Interviewer: Which surface of the target does the binder cover?

Designer: A largely helical face and its neighbouring loops on a MerR family transcriptional regulator from Actinomycetes. The binder is an antibody Fv. All structures and outcomes here are model predictions, plausible but unmeasured.

Interviewer: The target sequence is: MADSPNPADARLAIGEVAHLFGVTVGTVRSWERAGRISATRTPGGQRRFRRGDVEALLAQSAEASA

The starting antibody is: VH: QVQLQQPGAELVKPGASVKLSCKASGYTSSKSNTNWVKQRPGQGLEWIGNIFRYLILPHYNEKFKNKATLTVDTSSSTAYMQLSSLTSDDSAVYYCANSDKGSYYWGQGTLVTVSA VL: DIVMTQAAPSVPVTPGESVSISCRSSKSLYYYYYKNLLYWFLQRPGQSPQLLIYRVSNRFSGVPDRFSGSGSGTAFTLRISRVEAEDVGVYYCLQSSHRSATFGAGTKLELK

Numbering is sequential along each chain. HC and LC mark the antibody's heavy and light chains, and other residues are the target's. What does LC L29Q + LC Y34L do?

Designer: Predicted affinity rises, and both mutations are kept. In CDR-L1, LC Y34 rests on A62, while the smaller leucine grazes L58, A59 and A62, perhaps fitting the helix more easily. LC 29 has no lasting contact either way, but neither mutation is isolated.

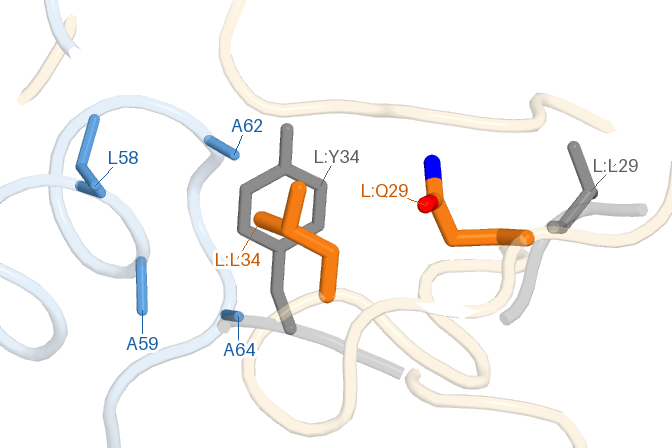
LC Y34L + LC L29Q with target L58, A59 and A62, old side chains in gray, new in orange and target residues in blue. Dashes in these pictures mark polar contacts in a single prediction; only those that persist from model to model count as bonds in the text.

Interviewer: And HC N33Y + LC L34Y?

Designer: The mutant is far less likely to bind, by the model, and cannot be placed reliably. HC N33 normally hydrogen-bonds to the Q60 backbone, where tyrosine may be too bulky. The other mutation restores the starting residue.

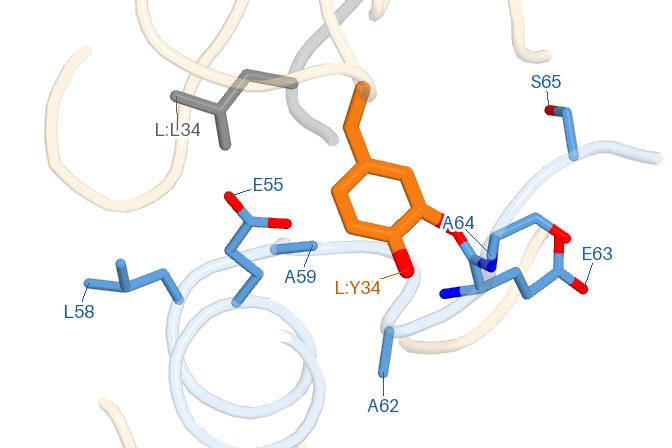
LC L34Y with target L58, A59 and A62.

Interviewer: What about HC L57S + LC Y33R?

Designer: Computed binding drops sharply, leaving no dependable pose. HC L57 lies against target F21 and W31, and LC Y33 against E55 and L58. More polar replacements probably suit the hydrophobic partners poorly.

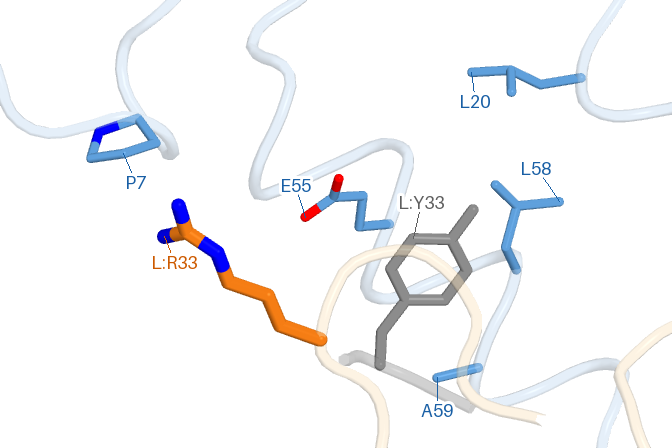
LC Y33R, overlaid on the earlier pose, with target L20, E55 and L58.

Interviewer: How does HC N35G + HC L55F fare?

Designer: Predicted affinity is about level, so neither is kept. Phenylalanine retains leucine's partners F21 and W31 and reaches R36 and target L57, but the backbone hydrogen bond to W31 goes. Glycine gives up a faint contact with E63. The pose shifts, and gains and losses may cancel.

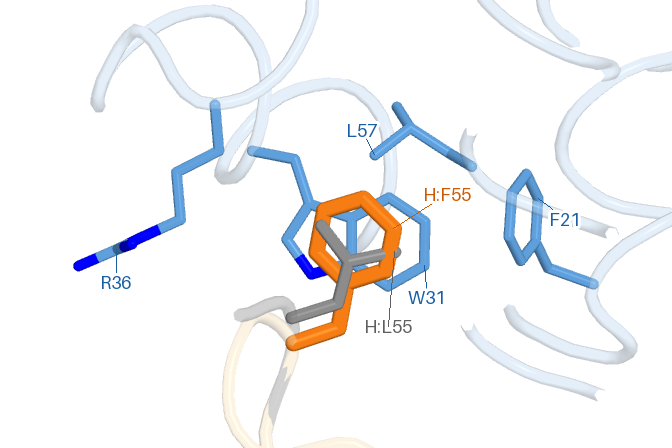
HC L55F with target F21, W31, R36 and L57.

Interviewer: And HC F52S + LC L37E?

Designer: It is predicted to bind far more weakly, with its placement uncertain. Serine removes a ring covering target L57, Q60 and S61, while glutamate puts a charge where leucine meets A62. Either could be costly.

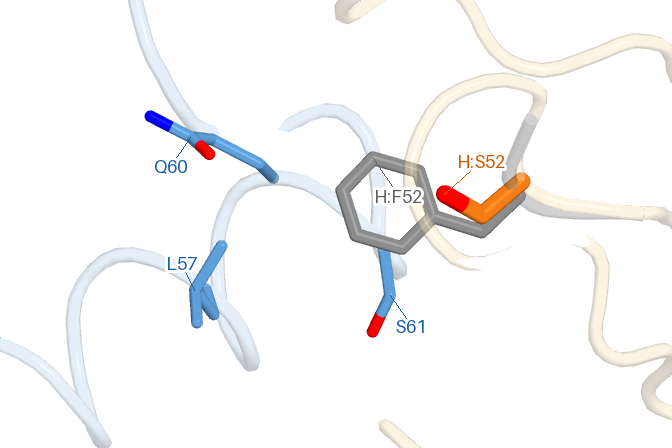
HC F52S, overlaid on the earlier pose, with target L57, Q60 and S61.

Interviewer: What comes of HC D100S + LC L37V?

Designer: Computed binding goes up, making this the best design so far. Aspartate has no stable contact, whereas serine brushes E63, so removing the charge may ease repulsion. Valine sits against A64 instead of leucine's A62, and HC K31 gains a hydrogen bond to Q60. The credit cannot be divided.

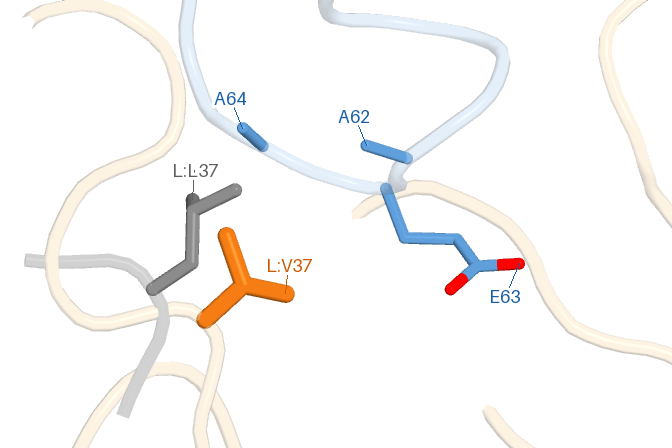
LC L37V with target A62, E63 and A64.

Interviewer: What about HC F52I?

Designer: Predicted affinity falls. Phenylalanine in CDR-H2 covers Q60 and S61, but isoleucine reaches only S61, and HC K31 loses its bond to Q60. A flat ring seems to span this helix better.

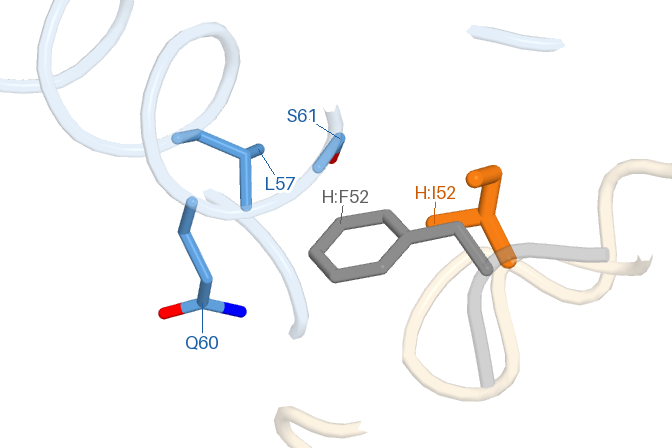
HC F52I with target L57, Q60 and S61.

Interviewer: And HC F52L?

Designer: It scores far below the best design so far. Leucine likewise keeps S61 and loses Q60. The contacts do not explain why it fares worse than isoleucine.

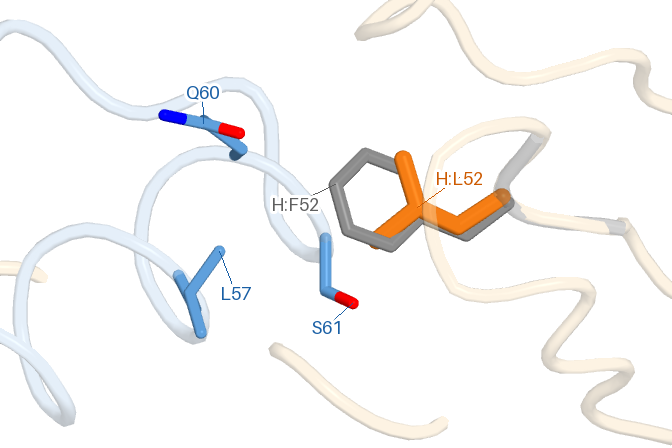
HC F52L with target L57, Q60 and S61.

Interviewer: What does LC Y33I do?

Designer: Computed binding is essentially unchanged, and tyrosine stays. Both side chains lean on E55 and L58, suggesting that this spot does not need a ring.

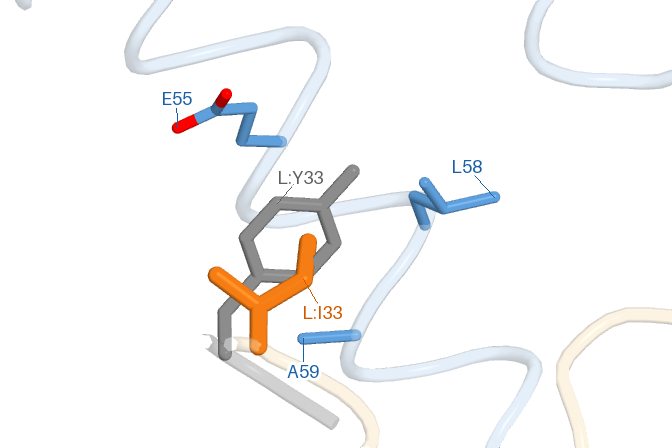
LC Y33I with target E55, L58 and A59.

Interviewer: How about HC F52L + LC V37L?

Designer: Predicted affinity falls steeply. Here HC L52 touches both Q60 and S61, while LC 37 trades A64 for A62 and E63. Hydrogen bonds rearrange, with those from HC K31 to Q60 and HC N33 to E63 lost. HC F52L is very costly alone, so it could account for this.

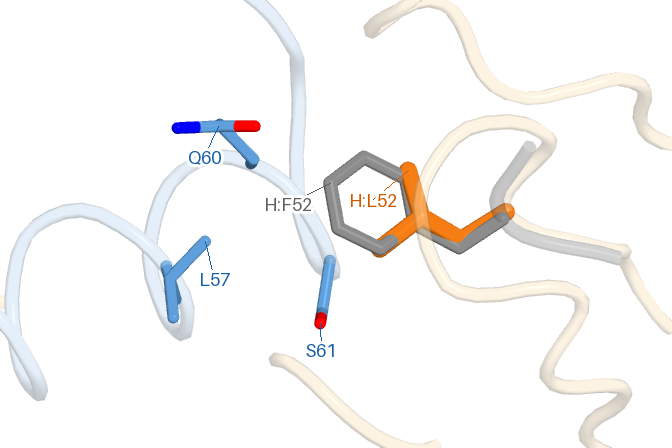
HC F52L with target L57, Q60 and S61.

Interviewer: And HC F52S + HC L55V?

Designer: By the model, this mutant is much less likely to bind, and its pose is unresolved. Both mutations shrink CDR-H2 side chains, one over Q60 and S61, the other over F21, W31 and R36. Lost packing is a plausible cause.

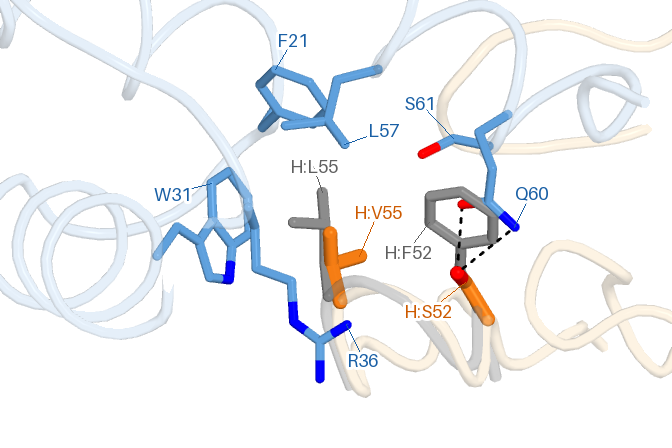
HC F52S + HC L55V with target F21, W31, Q60 and S61.

Interviewer: What happens with HC Y54R + HC S99D?

Designer: Computed binding goes far down, with no trustworthy structure. HC Y54 normally lies along R36 and target L57, and HC S99 hydrogen-bonds to E63. Arginine near R36 and aspartate near E63 could each bring charge repulsion.

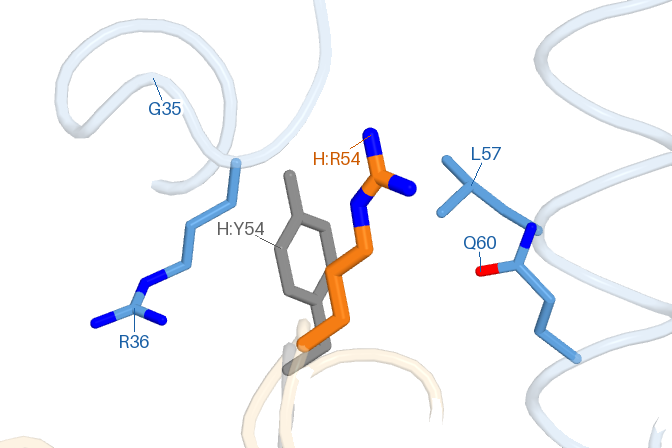
HC Y54R with target G35, R36 and L57.

Interviewer: And HC L55V + HC S99N?

Designer: It is predicted to bind much more weakly, and the model cannot settle its position. Valine shortens the side chain facing F21 and W31, while asparagine may not reproduce serine's bond to E63.

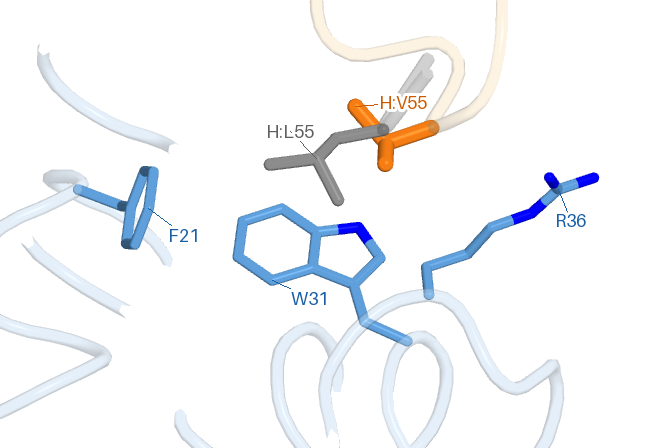
HC L55V, overlaid on the earlier pose, with target F21, W31 and R36.

Interviewer: What about HC Y54I + LC R99H?

Designer: Predicted affinity drops a long way. Isoleucine has a backbone hydrogen bond with R36 but lacks tyrosine's packing against R36 and target L57. In CDR-L3, histidine loses arginine's bonds to the H19 and L20 backbone. The pose shifts, and either loss may contribute.

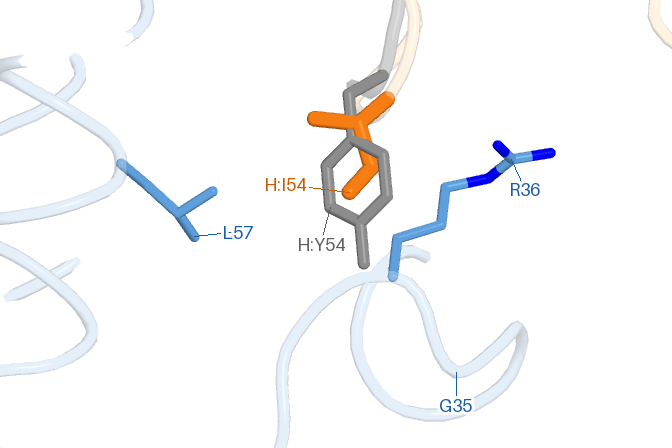
HC Y54I with target G35, R36 and L57.

Interviewer: And HC Y54D?

Designer: It scores about even with the best design so far and is not kept. Aspartate also gives up tyrosine's packing, bonding to R36 through its own backbone. New contacts may compensate: HC I56 meets R36, and LC Y31 bonds to the H19 and L20 backbone.

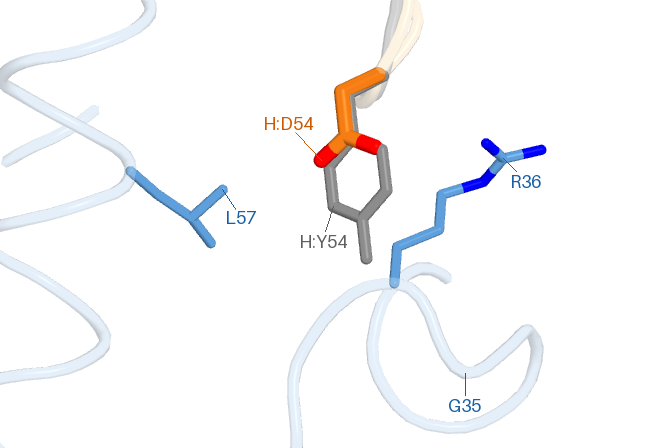
HC Y54D with target G35, R36 and L57.

Interviewer: What does HC L55V do alone?

Designer: Computed binding goes down. Valine still touches W31 and R36 but loses F21 and the backbone hydrogen bond to W31. It is probably too short to bridge both aromatic rings.

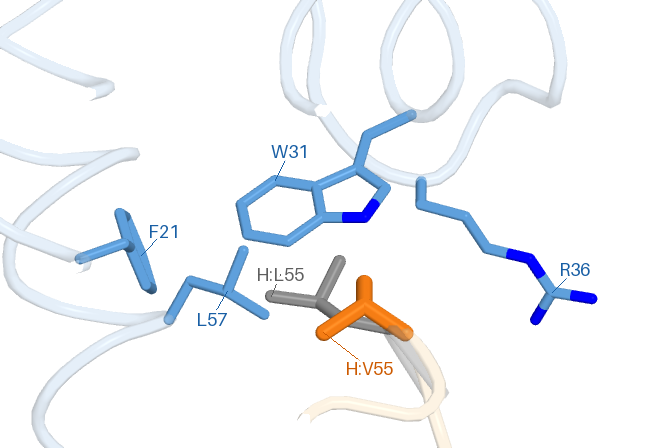
HC L55V with target F21, W31 and R36.

Interviewer: How about HC K101S?

Designer: The mutant is predicted to bind more tightly and is carried forward. In CDR-H3, lysine only skims E63 and S65, and serine skims those plus A64, which explains little. The gain may be indirect, as LC Y31 bonds to the H19 and L20 backbone and LC Y32 settles against L20, although some other contacts go.

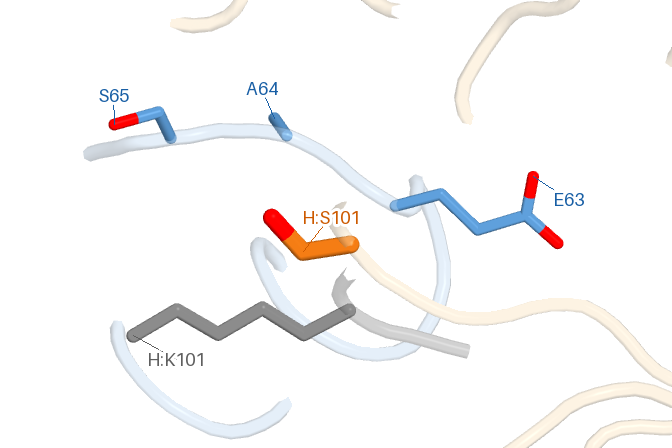
HC K101S with target E63, A64 and S65.

Interviewer: And HC L55Y?

Designer: Predicted affinity falls sharply, and no reliable pose emerges. Leucine fits against F21 and W31. Phenylalanine is tolerated there, so tyrosine's hydroxyl may be the trouble, but that comparison involves an earlier design and the added HC N35G.

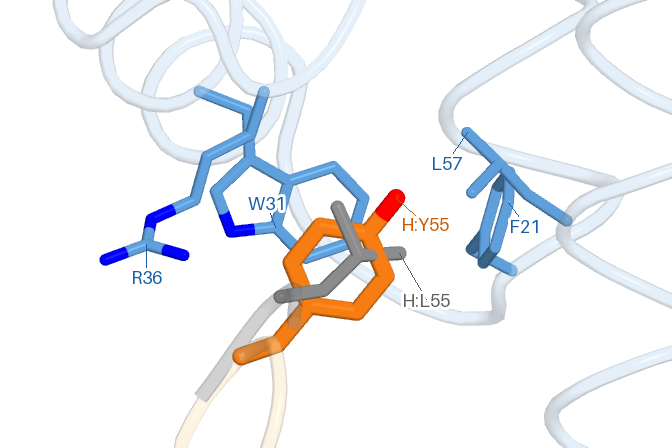
HC L55Y with target F21, W31, R36 and L57.

Interviewer: Which design is best overall?

Designer: The one carrying LC L29Q + LC Y34L + LC L37V + HC D100S + HC K101S. It scores far above the start, with a confidently predicted interface.

Its sequence is: VH: QVQLQQPGAELVKPGASVKLSCKASGYTSSKSNTNWVKQRPGQGLEWIGNIFRYLILPHYNEKFKNKATLTVDTSSSTAYMQLSSLTSDDSAVYYCANSSSGSYYWGQGTLVTVSA VL: DIVMTQAAPSVPVTPGESVSISCRSSKSQYYYYLKNVLYWFLQRPGQSPQLLIYRVSNRFSGVPDRFSGSGSGTAFTLRISRVEAEDVGVYYCLQSSHRSATFGAGTKLELK

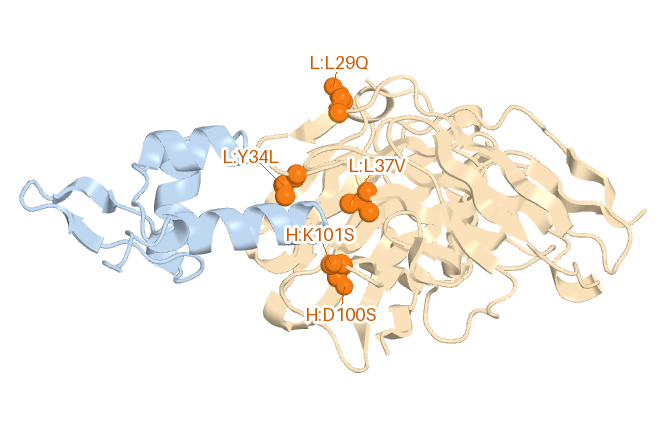
The whole final complex, target pale blue and binder pale orange, with side chains that differ from the start as orange spheres.

Interviewer: What does this target want from a binder?

Designer: The predictions favor hydrophobic packing from CDR-H2, with phenylalanine at HC 52 over Q60 and S61, and leucine at HC 55 against F21 and W31. Target E63 takes hydrogen bonds from neutral polar side chains, HC N33, HC S99 and LC Y39. Nearby, serine is favored at HC 101. Serine at HC 100, valine at LC 37 against A64, and leucine at LC 34 against L58 and A59 are supported only by paired mutations. There is some latitude, since LC 33 accepts isoleucine and HC 54 accepts aspartate.

The predictions argue against swapping the HC 52 ring for leucine or isoleucine, against valine or tyrosine at HC 55, and, more tentatively, against placing like charges beside R36 or E63.